The target was a thioesterase domain-containing protein: MRPTPPGPERFPAWTEEKLRIADTDLNGHINNGAIGALFEAGRGELLTEIAGLPQARAVAIALARVEIDYLRELHYPGRVRIGTFVARIGGSSFALQQGLFAGEACHAAALSVMVALDRETRRATAVPPALRAALERLQPP

The starting nanobody, numbered sequentially along its chain, was: QLQLVESGGGLVQAGGSMRLSCAASRNIDFMYIGWHRQAPGKQRELVAKISRAGIRYADSVKGRFTISRDNTKNTVYLQMNSLKVEDTAVYYCAAIERTIYLFYWGQGTQVTVSS

Structure prediction before any mutation:
């Protein structure tokens, strides 16, 4: 049994995307690769909230893992909204929870693990304090 | 690898207009690009951004500022109208490269709005 996805009120960050016919499979559903790309757009959108911090230039942020639950079939045409919040923050990583919505219905949910890397050594490094503080503000209460 | 150079800042009277430019050293079509500002003693804040998903503005500038992009010149613009003293800040052009999220900033351009 999968947990109930978070409601739309939980998300501080959103982006809207238009579905494309090129992203459909032979059954007329938006394919799983395209759903992954929609979640990537949501992660990028959230990261723009912290991109202005000077300490962001000292690190790279890499995706280490994505877990996606496909909850309802998604059909072309239409628009979707992708909500993203910071679920937890570790020493060198943080997790993002995402929901993909068409209207009020959640069609897919994702949990992503992001890792801060030192730009020179390319090894995991501590999330810089200013980034940590900004990520904390992107957590739900 | 990516250089961003802001220009167009300066002194302007409240109620006036100013256009900022951000020239990029290479193609920016697939990046998240935006304008951020930092007033003295304040944290840097997002002002406007443009991406494939569209355009978004901070509430404090909505209706007064317009972001646009000329991909043939690798340049992003911020048209600022009806300027207020509160808009006084250093304005930075910022980009996020995808795949591994790398963050880039220009040196910034000062905008000063006098009453």
């Amino acid at each position: 049994m999968r947990p109930t996805p978070p409601g739309p009120e939980r998300f501080p960050a959103w982006t809207e995307e238009k579905l494309r016919i090129a992203d459909t499979d032979l059954n007329g559903h938006i394919n799983n690769g395209a759903i992954g790309a929609l979640f990537e757009a949501g992660r990028g959108e959230l990261l723009t909230e912290i991109a202005g911090l000077p300490q962001a230039r000292a690190v790279a942020i890499a995706l280490a893992r994505v877990e996606i639950d496909y909850l309802r079939e998604l059909h072309y045409p239409g628009r979707v909204r992708i909500g993203t919040f910071v679920a937890r923050i570790g020493g060198s990583s943080f997790a993002l929870q995402q929901g993909l919505f068409a209207g009020e219905a959640c069609h897919a949910a994702a949990l992503s693990v992001m890792v801060a890397l030192d730009r020179e050594t390319r090894r995991a490094t501590a999330v810089p304090p200013a980034l940590r503080a900004a990520l904390e503000r992107l957590q739900p209460p | 690898q990516l250089q961003l150079v802001e220009s167009g800042g300066g002194l302007v009277q409240a109620g006036g207009s100013m256009r900022l430019s951000c020239a990029a050293s290479r193609n920016i079509d697939f990046m998240y690009i935006g304008w951020h500002r930092q007033a003295p003693g304040k944290q840097r804040e997002l002002v406007a951004k443009i991406s494939r998903a569209g355009i978004r503005y901070a509430d404090s500038v909505k209706g007064r500022f317009t972001i646009s992009r000329d991909n043939t010149k690798n340049t992003v613009y911020l048209q600022m109208n009806s300027l207020k003293v509160e808009d006084t800040a250093v304005y930075y052009c910022a980009a996020i490269e995808r795949t591994i999220y790398l963050f880039y900033w220009g040196q910034g351009t000062q905008v000063t709005v006098s009453s």

Every structure and outcome here came from computational prediction, not from measurement.

The first mutant, Y101Q+L102Q, altered the binder's CDR3. Y101 had rested against target L47, I61 and M114, sharing a backbone hydrogen bond with I61, while L102 touched target A60 and R119. The mutant ranked worse and could not be placed reliably. Polar glutamines probably suited this largely hydrophobic patch poorly.

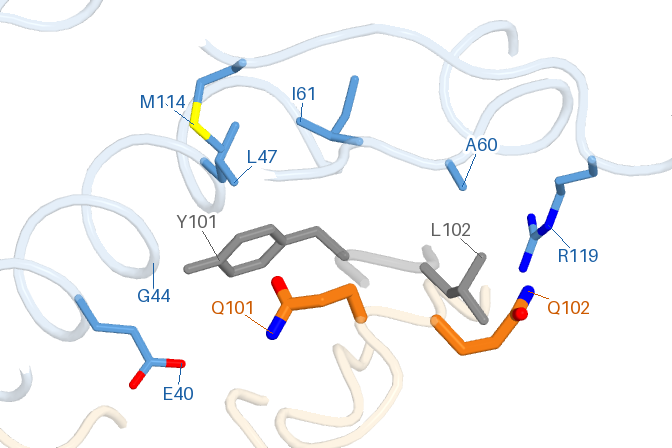
Y101Q+L102Q is overlaid on the earlier pose, with old side chains gray, new ones orange and target residues, including L47, A60 and I61, blue. Here and below, any dashes link polar atoms that lie close in one sampled model; the discussion ignores those that don't recur across predictions.

K49N+I96Y replaced a lysine that bonded with target E45 and T48, and an isoleucine lying against target L47, T48 and A51. The modelled interface deteriorated sharply, leaving no dependable pose. A lost salt bridge, crowding by tyrosine or both could have been responsible.

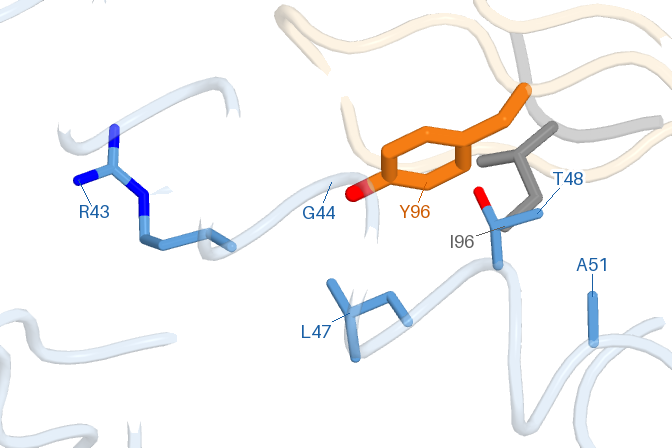
I96Y is shown near target L47, T48 and A51.

I96V trimmed the same isoleucine by one carbon. It was predicted to be tolerated, with no real change in rank, and was not kept. Valine retained only target T48, suggesting that the other contacts here were dispensable.

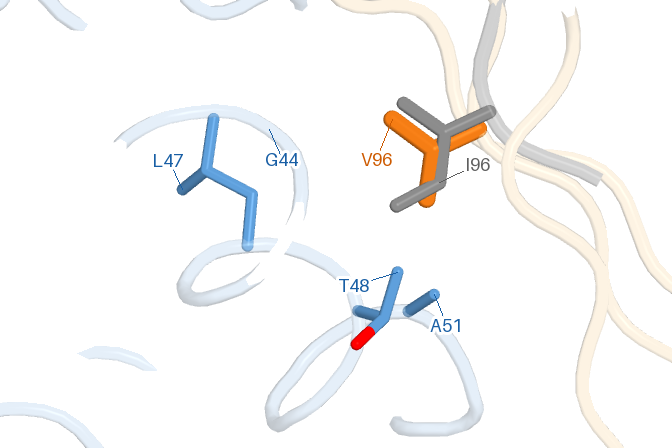
I96V is shown beside target L47, T48 and A51.

In A53G+R56K+E97D, A53 had grazed target T15 to E17, R56 had formed salt bridges with target E45 and E49, and E97 had no stable partner. The mutant ranked about level, so the baseline stayed. The G53 backbone hydrogen-bonded to target E17 and K56 to the backbone of target W14, perhaps offsetting the lost bridges.

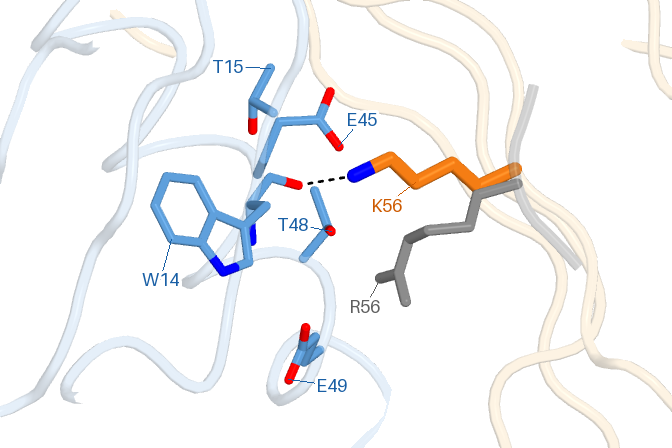
R56K is shown with target W14, E45 and E49.

Y32H changed the CDR1 tyrosine covering target G44. It was predicted to be harmful, and the pose became uncertain. Glycine leaves a hollow on a helix, which the smaller, more polar histidine may have covered less well.

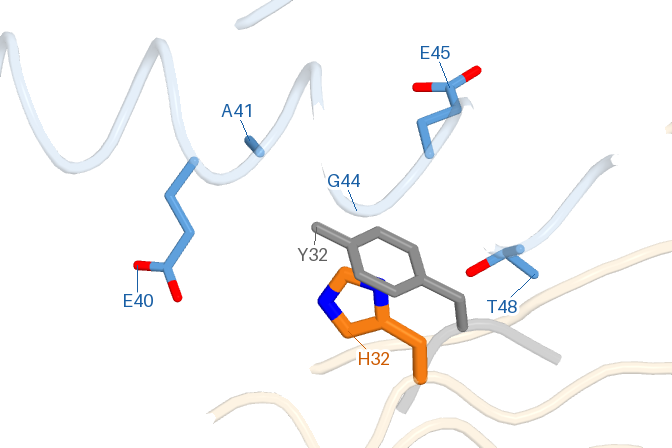
Y32H is shown near target G44 and T48.

I100P replaced a CDR3 isoleucine touching target A60. The modelled interface improved, and this became the baseline. Proline met both A60 and A62 on the target strand, while binder Y101 and Y104 gained hydrogen bonds to target E40 and R119, respectively. Its ring may have held the loop in a suitable shape.

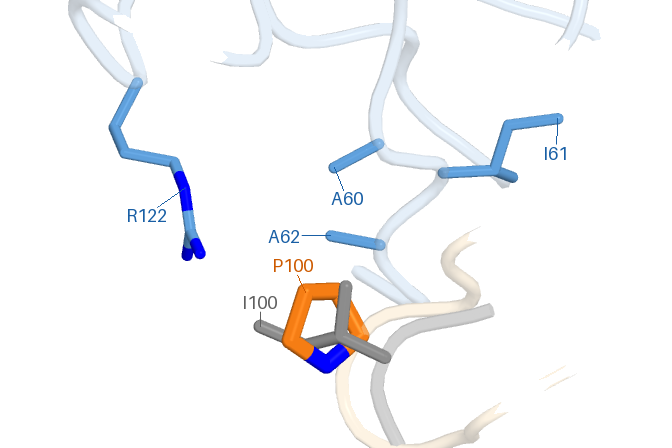
I100P is shown beside target A60, I61 and A62.

F103W enlarged a ring nestled among target I50, A51, A56 and I61. It ranked worse. Tryptophan added a hydrogen bond to the backbone of target L47 but left I50, and binder K49 lost its hold on target T48. The extra bulk may have displaced neighboring contacts.

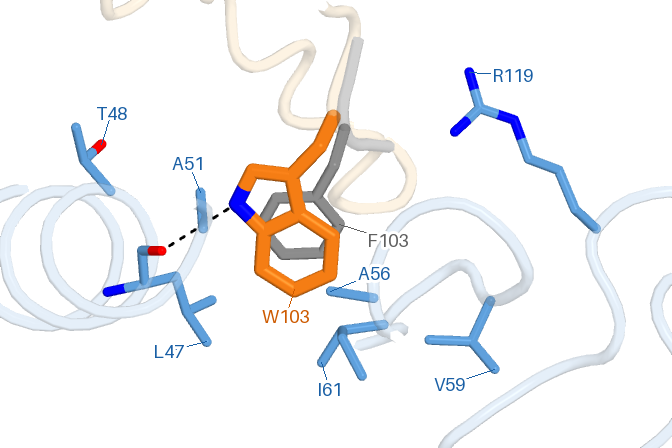
F103W is shown among target L47, A51, A56 and I61.

P100W put a large aromatic where proline met target A60 and A62. This was predicted to be very damaging, and no reliable pose emerged. The site probably lacked room, or the loop missed proline's constraint.

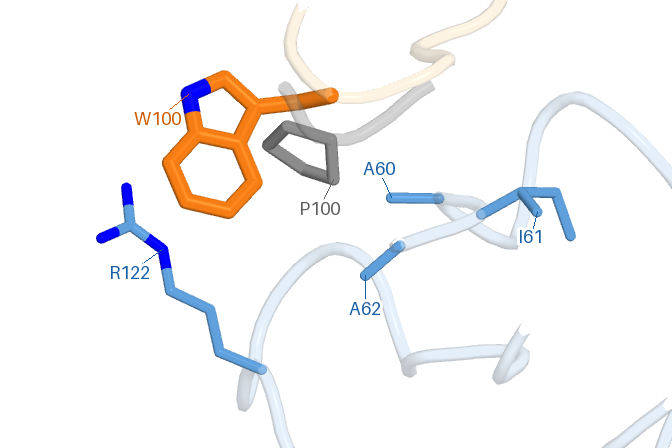
P100W is shown near target A60, A62 and R122.

P100H tried a smaller aromatic against the same two alanines. It ranked far worse than the baseline. Histidine only brushed target A60 and I61, and the hydrogen bonds gained with proline disappeared, again suggesting a preference for a compact, nonpolar residue.

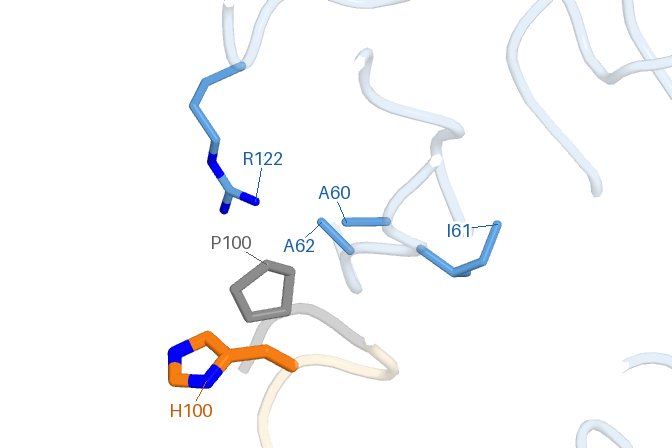
P100H is shown beside target A60, I61 and A62.

A53G+Y101F+F103W altered the alanine near target E17, the tyrosine hydrogen-bonded to target E40 and the phenylalanine beside target I50 and A51. The mutant was expected to be a weaker binder. F101 kept the tyrosine's packing without the E40 bond, and binder K49 again released target T48. The resemblance to F103W alone made tryptophan the likeliest cause.

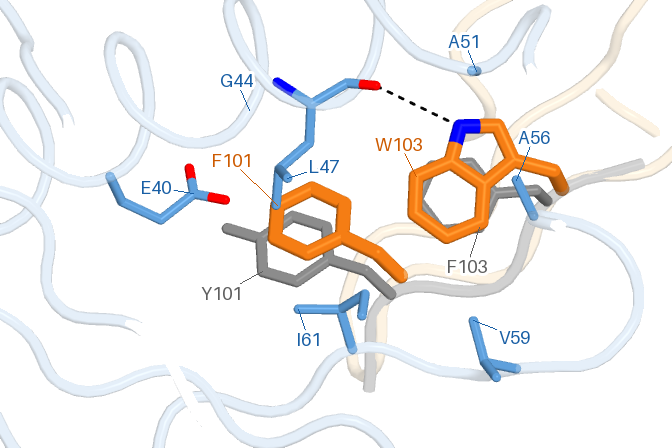
Y101F and F103W are shown with target E40, L47, A51 and I61.

Y32M+L102T+Y104D changed residues touching target G44 and T48 (Y32), A60 and R119 (L102), and R119 (Y104). It ranked better and was carried forward. M32 and T102 kept their predecessors' partners, while D104 formed salt bridges with target R57 and R119. That charge pairing was a plausible reason, although no mutant isolated it.

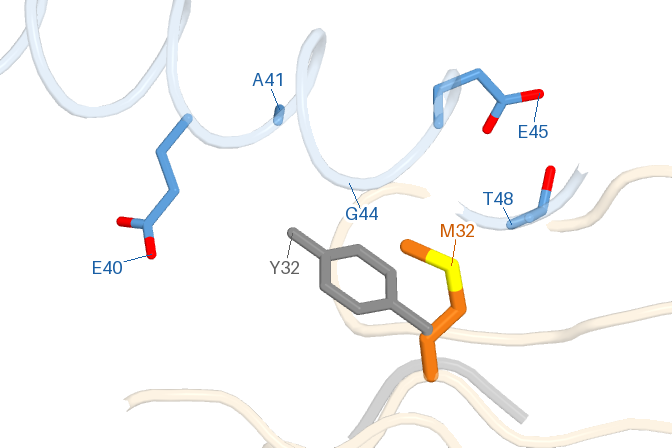
Y32M is shown near target G44 and T48.

A53G+Y101F shortened the alanine near target E17 and removed the hydroxyl from the ring lying on target G44, L47, I61 and M114. The pair was predicted to be advantageous and joined the baseline. F101 kept those contacts and added target R43, while G53 remained peripheral. A less polar ring may have suited the patch, though glycine could also have contributed.

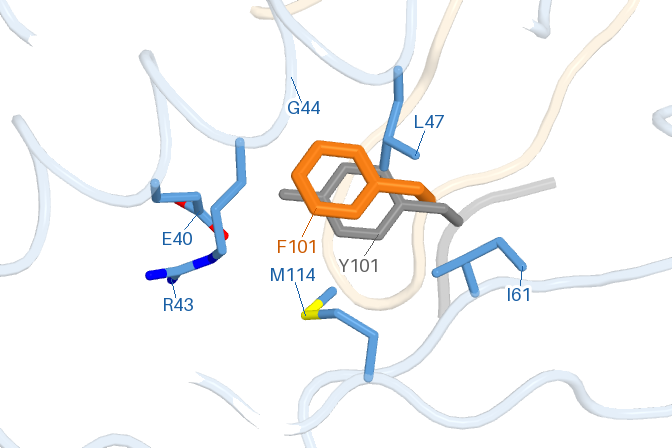
Y101F is shown among target R43, L47, I61 and M114.

M32W replaced the methionine then resting on target G44 and E45. The modelled interface improved, giving a new baseline. Tryptophan spanned target A41, G44 and T48, and binder K49 gained a salt bridge to target E49. The broad ring probably covered the hollow at G44 more fully.

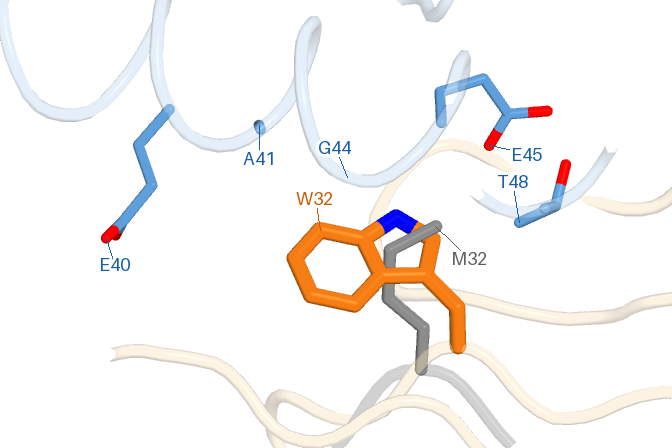
M32W is shown beside target A41, G44 and T48.

K49I+G53V+D104T changed the lysine paired with target E45 and E49, the glycine near target T15 to E17, and the aspartate paired with target R57 and R119. A much weaker binder was expected. I49 and T104 made only glancing contact, and V53 made none that lasted. Losing salt bridges in both regions was the likely cost, but the blame could not be divided.

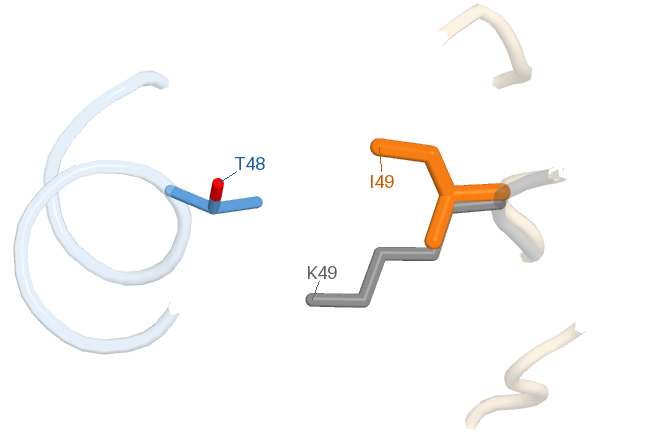
K49I is shown near target T48, with the old binder overlaid on the new pose.

W32Y restored tyrosine where tryptophan covered target A41, G44 and T48. It ranked far worse. Tyrosine still touched G44 and T48 but missed A41, which argued for the larger ring without fully explaining so steep a drop.

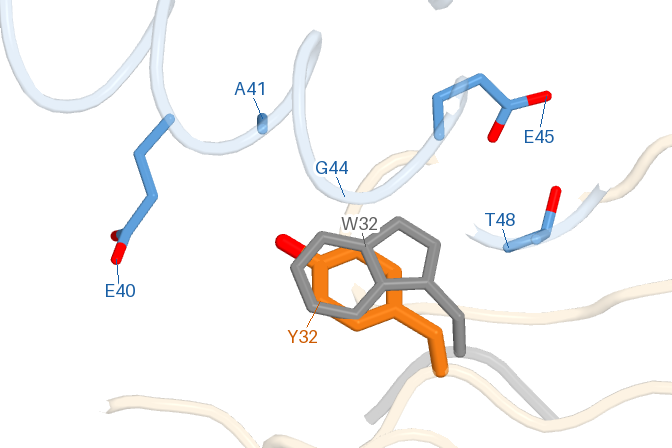
W32Y is shown with target A41, G44 and T48.

F101D put a charge in place of the ring contacting target R43, G44, L47, I61 and M114. The modelled interface deteriorated severely, and the pose shifted. Aspartate paired with target R43 and touched L63, but sat near the like-charged E40 and lost the backbone bond to I61. A salt bridge apparently could not replace the hydrophobic packing.

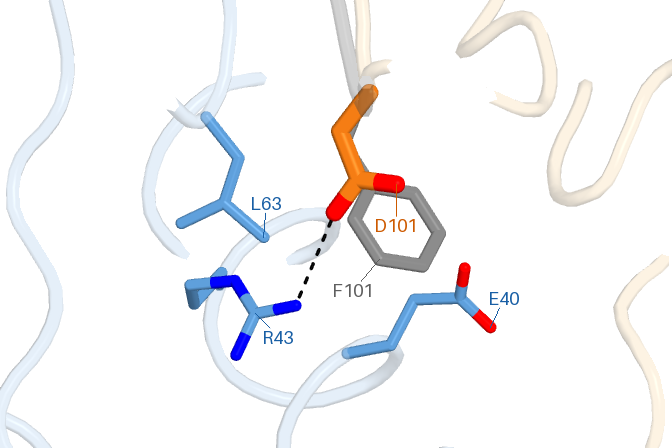
F101D is shown near target E40, R43 and L63, with the old binder overlaid on the new pose.

F101Y+F103W enlarged both rings that lay against target L47 and I61. The pair was predicted to be very harmful. Y101 lost target R43 and W103 lost target I50, while binder W32 and K49 also shed contacts. As in the other mutants carrying W103, its added hydrogen bond seemed not to compensate for a disturbed fit.

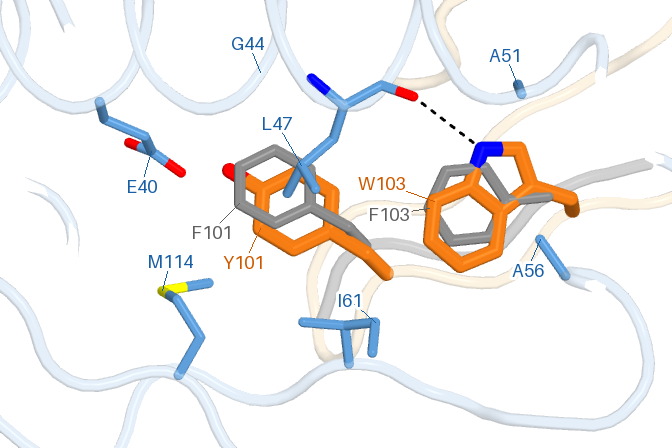
F101Y+F103W is shown among target L47, A51, I61 and M114.

W32N+F101L+T102Q replaced the rings over target G44 and I61, along with the threonine touching target A60 and R119. It ranked far worse and gave no trustworthy pose. Removing two aromatic surfaces probably cost too much packing, though the individual effects were unresolved.

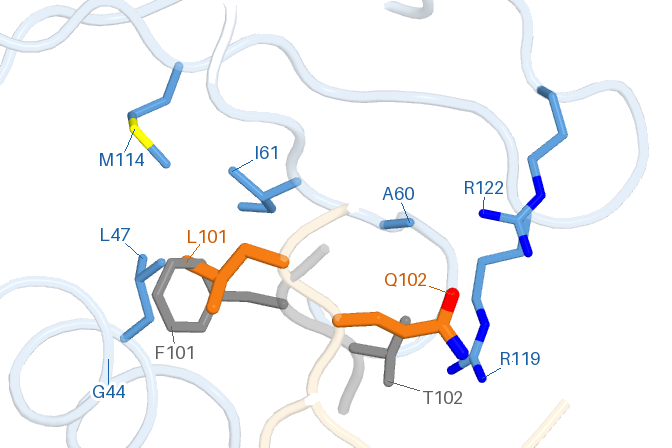
F101L and T102Q are shown near target L47, A60, I61 and R119.

The best design carried Y32W+A53G+I100P+Y101F+L102T+Y104D and ranked far better than the start, with a confidently modelled interface: QLQLVESGGGLVQAGGSMRLSCAASRNIDFMWIGWHRQAPGKQRELVAKISRGGIRYADSVKGRFTISRDNTKNTVYLQMNSLKVEDTAVYYCAAIERTPFTFDWGQGTQVTVSS

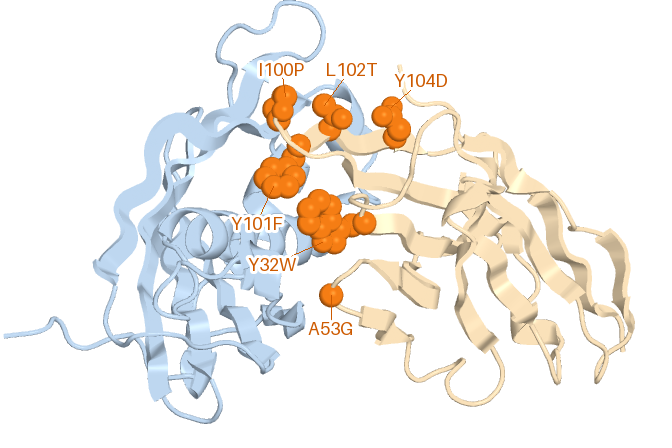
The final complex is shown with the target pale blue, the binder pale orange and the side chains that differ from the start as orange spheres.

The predictions favored a binder that covered the target's helix and strand with well-fitted nonpolar side chains. That meant a broad tryptophan at binder position 32 over target G44, a compact proline at 100 against target A60 and A62, and phenylalanines at 101 and 103 around target L47 and I61, with backbone hydrogen bonds to I61 and R119. Complementary charges bordered this core: binder K49 and R56 faced target E45 and E49, binder R98 faced target E40, and binder D104 faced target R57 and R119.

Binder positions 53, 56 and 97 appeared to accept conservative changes, as did 96. The predictions disfavored smaller replacements for W32, aromatics at 100, a negative charge at 101, tryptophan at 103, and combinations that made the core more polar or stripped the charges from 49 and 104.